# Designing a minibinder against a SprT-like protein

The surface this binder covers is broad and rich in arginine and lysine, built largely from loops, with tyrosines among the charges. It belongs to a SprT-like protein from Lactobacillales. The 80-residue binder meets it mainly with two helices and a long loop.

Target sequence: MLTNQELTAKVKEISLTYFKQSFDHEAKWNQRLRTTGGRFFPKDLHLDFNPKMAELKDFEGVILHELTHYHLYRSKRGYKHRDADFKRLLSQVGGLRYAPSVIDKKIKYYYSCQNCGQLYPRQRKIDTKKYRCGKCRGKLILKTSGN

Starting binder: MRLIRFRGMRDFDDLQDDVMDYFNDRYGLDERQQDRLLDQINSARYGIDPPLIPADLPDDLDADFSFVIYLNGEYFFIRL

Folding the sequences together gives this model.
């Protein structure tokens, strides 16, 4: 896996290639991220990336997404997802609007909500006496264990 | 425990930006808290691994909410 320095160099290369503008700040791996692909930080202009994205074919698209925030913010334009400038630039560079869904953990347990059917694939057992479905508050039932 | 309604939300771009702004403005979140919040929003977007809620929460919030956020030891029920 790339170091933070190597990741920064990769982001700089992609920035010049697709935006024709330099990326002058830092990119870092953030192991806290689970379902989020990356983040842009307006305060110090750094980028975080989810290490799970590094092995995906679509990782460049995740980098382009964060660079779109970066370049628009620096240009004092609409840089949030809802802004038309963001949607336009992201499309022009071919970045991903949403990170790929990553359920890359080994799933040992499948729970379902008795009321609404919501699935909860988990590596670890849920204490179903203490916890309920996050969509409808229904009771959780363990289905057959699987892979 | 609180119910929060996001008026005018039309898609997940609106949801992510509005929810992040609401909690940052009201609670002054640090980067770790922001990461946790963003992951919960993205999990709701994909319909996967939503936060679980304690069984002993009052039933008076069993009405119409779209998903739950867990932040700073508190549960927030989000209605879209």
């Amino acid at each position: 896996m790339l170091t933070n320095q190597e990741l920064t160099a990769k982001v700089k290369e992609i920035s010049l290639t697709y935006f024709k503008q330099s990326f002058d700040h830092e990119a870092k791996w953030n192991q806290r991220l689970r379902t989020t692909g990356g983040r842009f930080f307006p305060k110090d202009l750094h980028l975080d990336f989810n290490p799970k994205m590094a092995e995906l074919k679509d990782f460049e698209g995740v980098i382009l997404h964060e660079l779109t925030h970066y370049h628009l913010y620096r240009s004092k334009r609409g840089y949030k997802h809802r802004d038309a400038d963001f949607k336009r630039l992201l499309s022009q560079v071919g970045g991903l609007r949403y990170a790929p869904s990553v359920i890359d953990k080994k799933i040992k347990y499948y729970y379902s909500c008795q009321n609404c059917g919501q699935l909860y694939p988990r590596q670890r057992k849920i204490d179903t006496k203490k916890y309920r479905c996050g969509k409808c508050r229904g009771k959780l039932i363990l289905k057959t264990s699987g892979n | 425990m609180r119910l929060i309604r996001f008026r005018g939300m039309r898609d997940f771009d609106d949801l992510q930006d509005d929810v992040m702004d609401y909690f940052n403005d009201r609670y002054g979140l640090d980067e770790r808290q922001q990461d946790r919040l963003l992951d919960q929003i993205n999990s709701a977007r994909y319909g996967i691994d939503p936060p679980l809620i304690p069984a002993d929460l009052p039933d008076d919030l069993d009405a119409d909410f779209s998903f739950v956020i867990y932040l700073n030891g508190e549960y927030f029920f989000i209605r879209l």

Every structure and outcome here comes from computer prediction, and none has been checked by experiment. Each round mutates the incumbent, the best binder so far. Mutated residues are always the binder's, and the partners they touch are the target's.

## The helices and their supporting contacts

Is the binder improved by glycine in place of Asp13 and tyrosine in place of Phe65? Asp13 salt-bridges target Arg97 and hydrogen-bonds Tyr98, while Phe65 rests on target residues 134 to 137.

Result: It appears so, and both mutations are kept. Gly13 only grazes the target, but binder Phe12 now meets Tyr98, and Tyr65 hydrogen-bonds the backbone of Gly134 and Lys135. Either the freed space or the added hydroxyl could help.

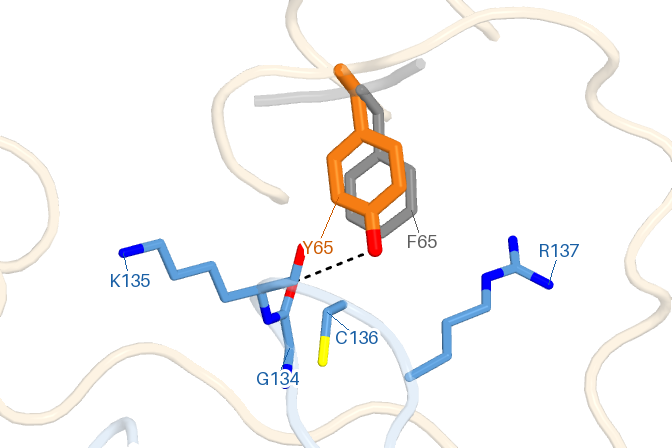
Tyrosine in place of Phe65 beside target Gly134 to Arg137, with the old side chain gray, the new one orange and target residues blue. Throughout, dashed lines are the polar contacts of just the one model drawn; some don't hold up in repeat predictions, and the text doesn't count them.

Do alanine in place of Leu38 and valine in place of Phe77 make a stronger binder or a weaker one? Leu38 lies against target Thr36 and Arg39, and Phe77 against Arg137.

Result: A weaker one, by prediction. Both smaller side chains lose most of their contact, probably for lack of reach.

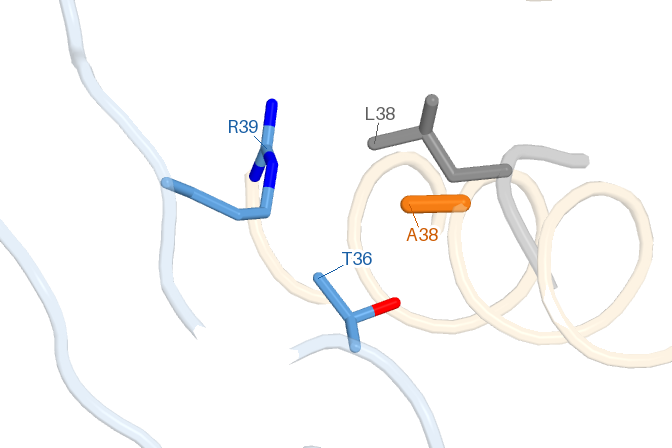
Alanine in place of Leu38, with target Thr36 and Arg39.

Would serine in place of Asn42 and proline in place of Leu61 make the binder better? Asn42 touches target Thr35 and hydrogen-bonds Thr36, while Leu61 only brushes Arg137.

Result: Probably yes, and this becomes the incumbent. Ser42 hydrogen-bonds Thr35, and binder residues 11 to 13 gain hydrogen bonds to Tyr98. Serine may fit the threonine loop better, though Pro61, without lasting contact, could help by stiffening its own loop.

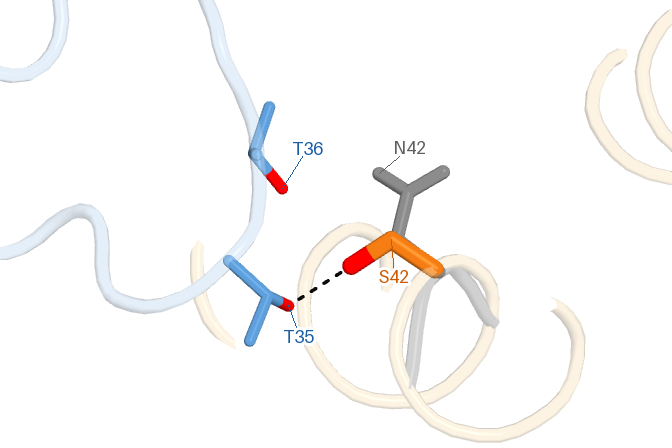
Serine in place of Asn42, with target Thr35 and Thr36.

## The patches around target Tyr98, Tyr120 and Arg39

With leucine in place of Gly13 and proline in place of Leu52, is binding tightened or loosened? Gly13's backbone hydrogen-bonds target Tyr98, and Leu52 nestles among Tyr120, Arg122, Ile126 and Tyr131.

Result: Greatly loosened, the prediction says. Leu13 meets His81, Arg97 and Tyr98, but binder Phe12 loses Tyr98, suggesting crowding. Pro52 keeps only Ile126 and Tyr131.

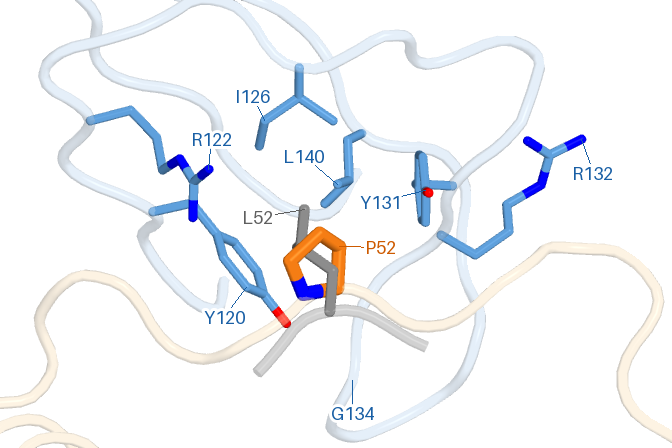
Proline in place of Leu52, with target Tyr120, Arg122, Ile126 and Tyr131.

Is the binder improved by methionine in place of both Gln34 and Leu52? Gln34 hydrogen-bonds target Arg39, and Leu52 occupies the patch between Tyr120 and Tyr131.

Result: It appears not; predicted binding worsens. Met34 touches Arg39 without the hydrogen bond, while Met52 keeps leucine's partners and adds Leu140. The lost polar bond or methionine's flexibility may be the cost.

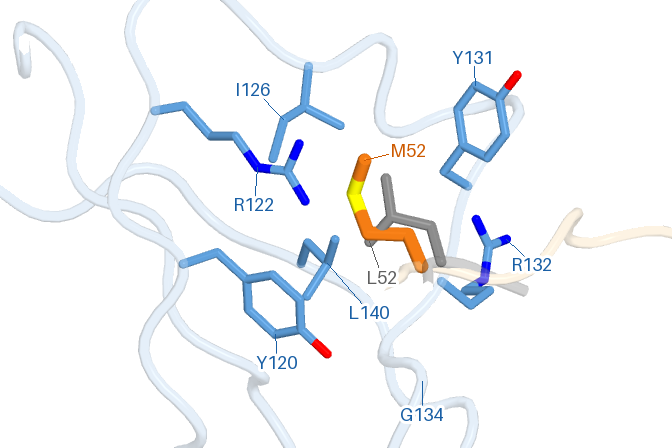
Methionine in place of Leu52, with target Tyr120, Ile126, Tyr131 and Leu140.

Do tryptophan in place of Phe12 and glutamate in place of Gln34 give a stronger binder or a weaker one? Phe12 holds target Tyr98 through packing and a backbone hydrogen bond, and Gln34 bonds to Arg39.

Result: A stronger one, as modelled, and both carry forward. Trp12 keeps the same contacts using a larger ring, and Glu34 forms a salt bridge with Arg39. Added surface and matched charge are both plausible contributors.

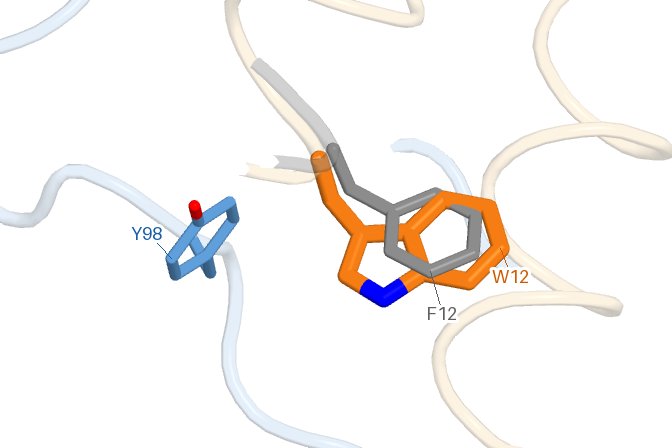
Tryptophan in place of Phe12, with target Tyr98.

## The threonine loop and the binder's long loop

Would aspartate in place of Ser42 and histidine in place of Tyr46 make the binder better? Ser42 bonds to target Thr35. Tyr46 contacts Thr35, Pro100 and Ser101 and hydrogen-bonds the backbone of Ala99 and Pro100.

Result: Probably not; it looks worse. Asp42 retains a bond to Thr35, but His46 merely skims Ser101, and binder Asp39 and Ser43 lose hydrogen bonds. Histidine may be too short to bridge the two target loops.

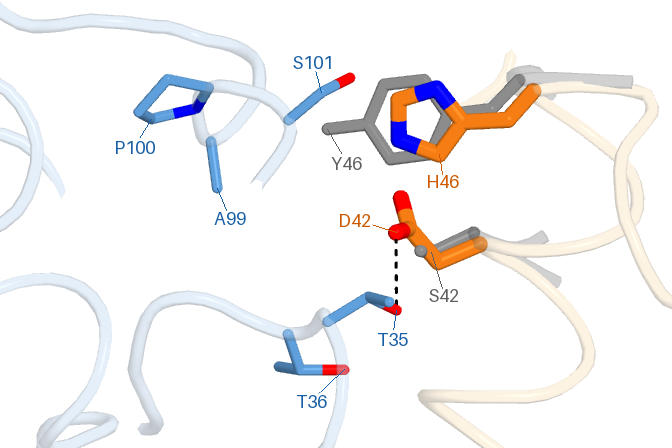
Histidine in place of Tyr46 and aspartate in place of Ser42, with target Thr35, Thr36 and Ala99 to Ser101.

With asparagine in place of Asp49 and isoleucine in place of Pro51, is binding tightened or loosened? Asp49 salt-bridges target Arg34 and Arg122 and pairs backbones with Leu119. Pro51 hardly reaches Tyr120 and Gly134.

Result: Seemingly neither, by prediction, so the incumbent stays. Both new residues make only glancing contact. The contacts do not explain why losing the salt bridges costs so little.

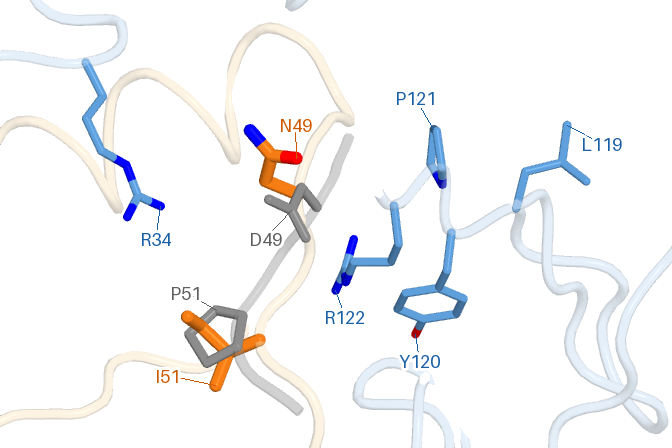
Asparagine in place of Asp49 and isoleucine in place of Pro51, with target Arg34 and Leu119 to Arg122.

## Helix 1 and the loop across the interface

Is the binder improved by tyrosine in place of Asp17 and alanine in place of Pro50? Asp17 sits against target Lys80, His81 and Arg82, hydrogen-bonding the latter two. Pro50 lies on Gln118 and Tyr120.

Result: It appears not; predicted binding is far worse. The complex has no reliable modelled arrangement, so new contacts cannot be read. A bulky ring may not fit aspartate's polar niche.

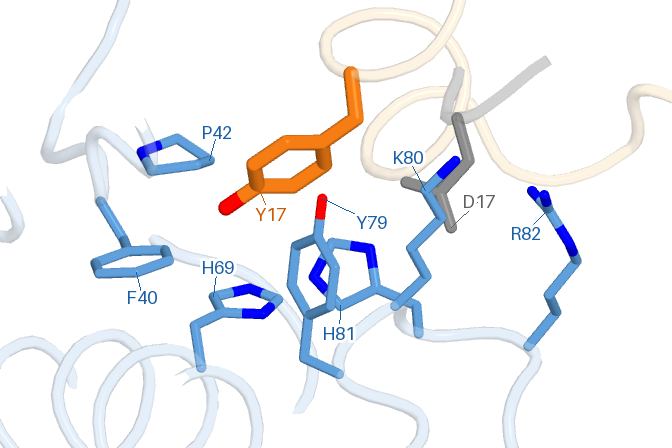
Tyrosine in place of Asp17, with target residues including Lys80, His81 and Arg82.

Do glutamine in place of Asp21 and glutamate in place of Ile53 make a stronger binder or a weaker one? Asp21 salt-bridges target Lys80 and Arg82. Ile53 pairs backbones with Arg132 and covers Gly134.

Result: A much weaker one, computationally. Gln21 just grazes Lys80 and Glu53 just grazes Tyr131. Removing a useful charge and putting another on a packing site could both hurt.

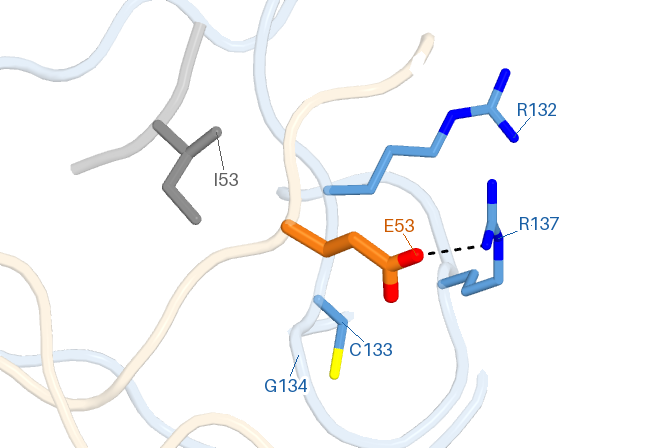
Glutamate in place of Ile53 near target Arg132 to Gly134 and Arg137, with the old binder laid onto the new pose.

Would histidine in place of Gly13 and methionine in place of Val68 make the binder better? Gly13 lightly touches target His81, Arg97 and Tyr98, and Val68 rests on Gly134.

Result: Probably not; it looks far worse. His13 presses against glycine's neighbours, binder Asp14 loses its bridges to Lys87 and Arg97, and Met68 makes no lasting contact. As with leucine, bulk at position 13 may displace better interactions.

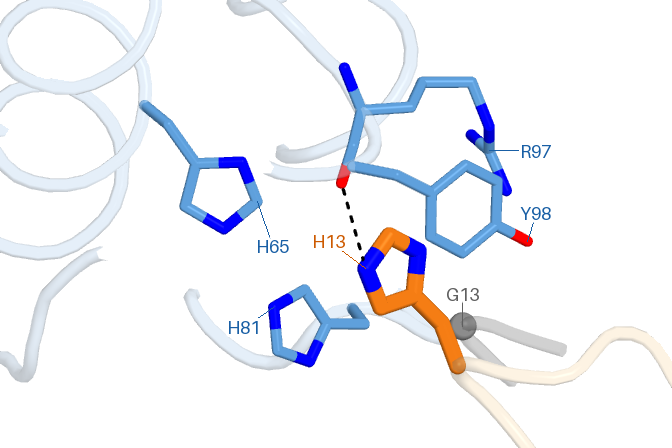
Histidine in place of Gly13, with target His65, His81, Arg97 and Tyr98.

With tryptophan in place of Asp11 and phenylalanine in place of Ile53, is binding tightened or loosened? Asp11 salt-bridges target Arg97 and hydrogen-bonds Tyr98, while Ile53 engages Arg132 and Gly134.

Result: Sharply loosened, by the look of the model. Phe53 keeps its contacts and adds Arg137. Trp11 packs widely, from His81 to Tyr98, but binder Asp11's bonds and Asp14's bridge to Arg97 vanish. Extra packing apparently cannot replace them.

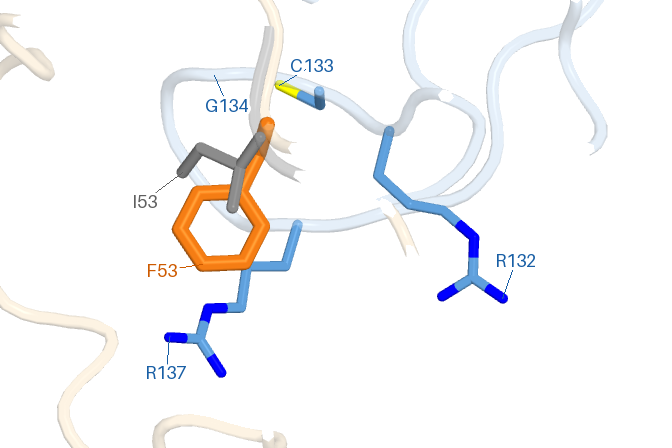
Phenylalanine in place of Ile53, with target Arg132 to Gly134 and Arg137.

## Helix 2 and its surroundings

Is the binder improved by phenylalanine in place of Arg45 and histidine in place of Pro51? Arg45 leans on target Tyr98, and Pro51 skims Tyr120 and Gly134.

Result: It appears not; predicted binding worsens. Both replacements keep similar contacts, but binder Tyr46 loses its hold on Thr35 and its bond to Pro100. A ring next door may unsettle it.

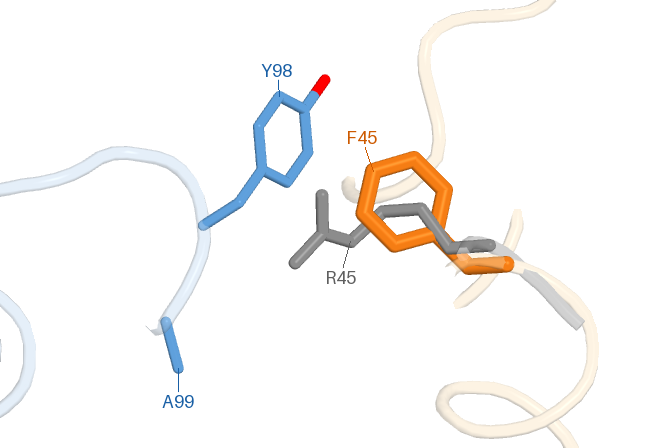
Phenylalanine in place of Arg45, with target Tyr98 and Ala99.

Do threonine in place of Asp35 and alanine in place of Asp39 give a stronger binder or a weaker one? Asp35 bonds to target Asn30 and Arg39, while Asp39 hydrogen-bonds along the backbone of Arg34 to Thr36.

Result: A far weaker one, as predicted. Both replacements only pack, and binder Trp12 loses Tyr98. The missing polar network probably helps seat the whole binder.

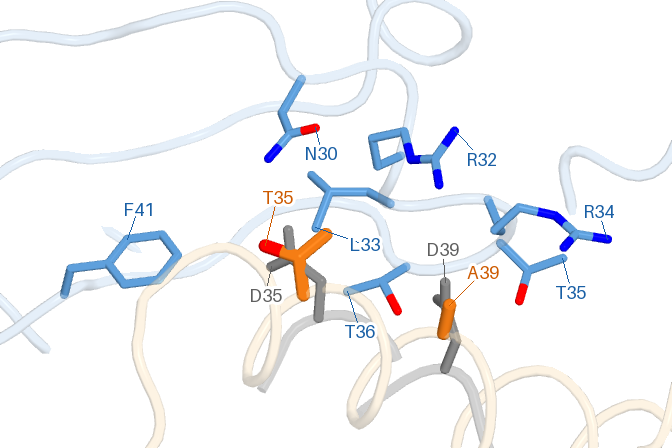
Alanine in place of Asp39 and threonine in place of Asp35, with target Asn30, Arg32 to Thr36 and Phe41.

Would glutamate in place of Asp59 and phenylalanine in place of Tyr75 make the binder better? Asp59 brushes target Arg137, and Tyr75 has no consistent partner.

Result: Probably not; it looks unchanged, and neither is kept. Glu59 rests on Arg137 and Phe75 remains out of contact. These conservative mutations seem too peripheral to matter.

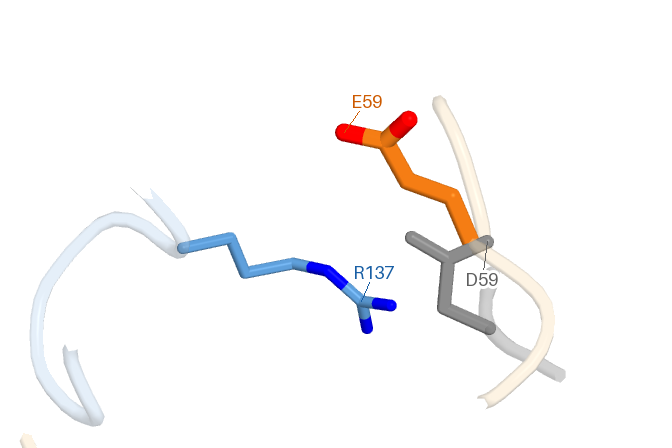
Glutamate in place of Asp59, with target Arg137.

With serine in place of Asp17 and tyrosine in place of Arg45, is binding tightened or loosened? Asp17 grips target Lys80 to Arg82, and Arg45 contacts Tyr98.

Result: Loosened considerably, in the prediction. Neither replacement holds onto the target, and other salt bridges from helix 1 break. With both small and large substitutes faring badly, position 17 may need aspartate's shape and charge, though neither was tested alone.

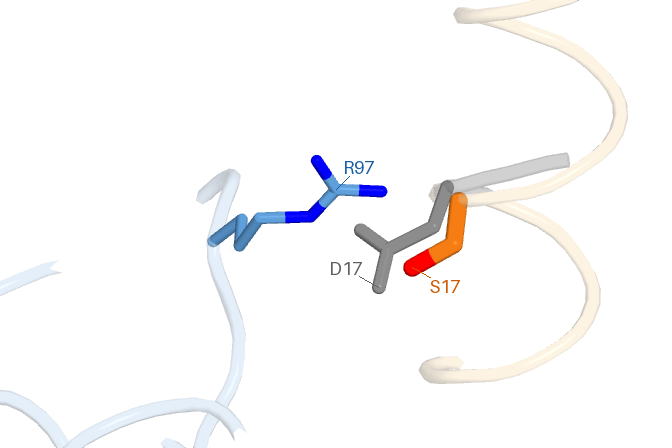
Serine in place of Asp17, with target Arg97 and the old binder laid onto the new pose.

Is the binder improved by aspartate in place of both Ser43 and Gly47? Ser43 hydrogen-bonds target Arg34 and Thr35, and Gly47's backbone bonds to Gln118.

Result: It appears not; predicted binding falls steeply. Asp43 salt-bridges Arg34 and Asp47 salt-bridges Arg124, yet binder Asp11, Trp12 and Tyr46 lose hydrogen bonds to Tyr98 or Ala99. The new pairings may pull the binder out of position.

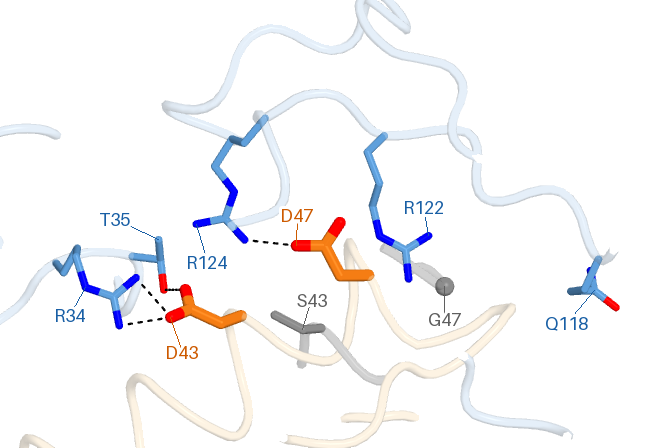
Aspartate in place of Ser43 and Gly47, with target Arg34, Thr35, Gln118, Arg122 and Arg124.

## What this target wants

The best design comes from round six and carries Trp12, Gly13, Glu34, Ser42, Pro61 and Tyr65. Its modelled interface is confident, and it is predicted to bind far better than the start.

Final binder: MRLIRFRGMRDWGDLQDDVMDYFNDRYGLDERQEDRLLDQISSARYGIDPPLIPADLPDDPDADYSFVIYLNGEYFFIRL

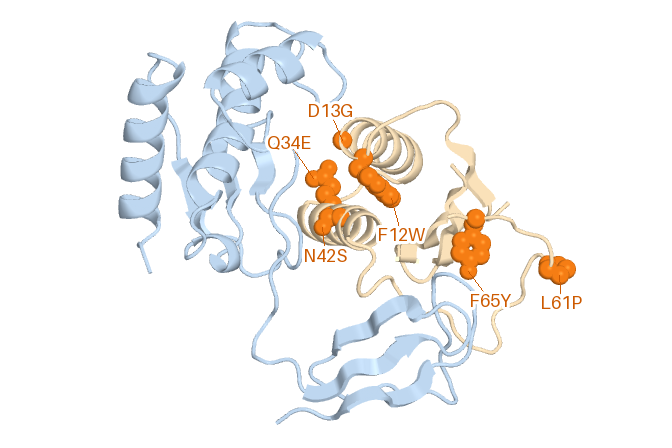
The final complex, with the target pale blue, the binder pale orange and side chains that differ from the start as orange spheres.

Because mutations came in pairs, individual preferences are inferences. The predictions favor acidic binder residues at 11, 14, 17 and 21, facing target Lys80 to Arg82, Lys87 and Arg97, and at 34, 35 and 39, facing target Asn30 to Arg39. They favor an aromatic at 12 and arginine at 45 against target Tyr98, small polar serines at 42 and 43, and backbone-bonding tyrosines at 46 and 65. Leucine at 38 and 52 and isoleucine at 53 supply nonpolar packing.

They disfavor bulk at 11, 13 and 17, stripping the helices of their acids, and trimming side chains that already pack. Even on this positively charged surface, added acids are not automatically predicted to help: they need to fit without disturbing the contacts around target Tyr98.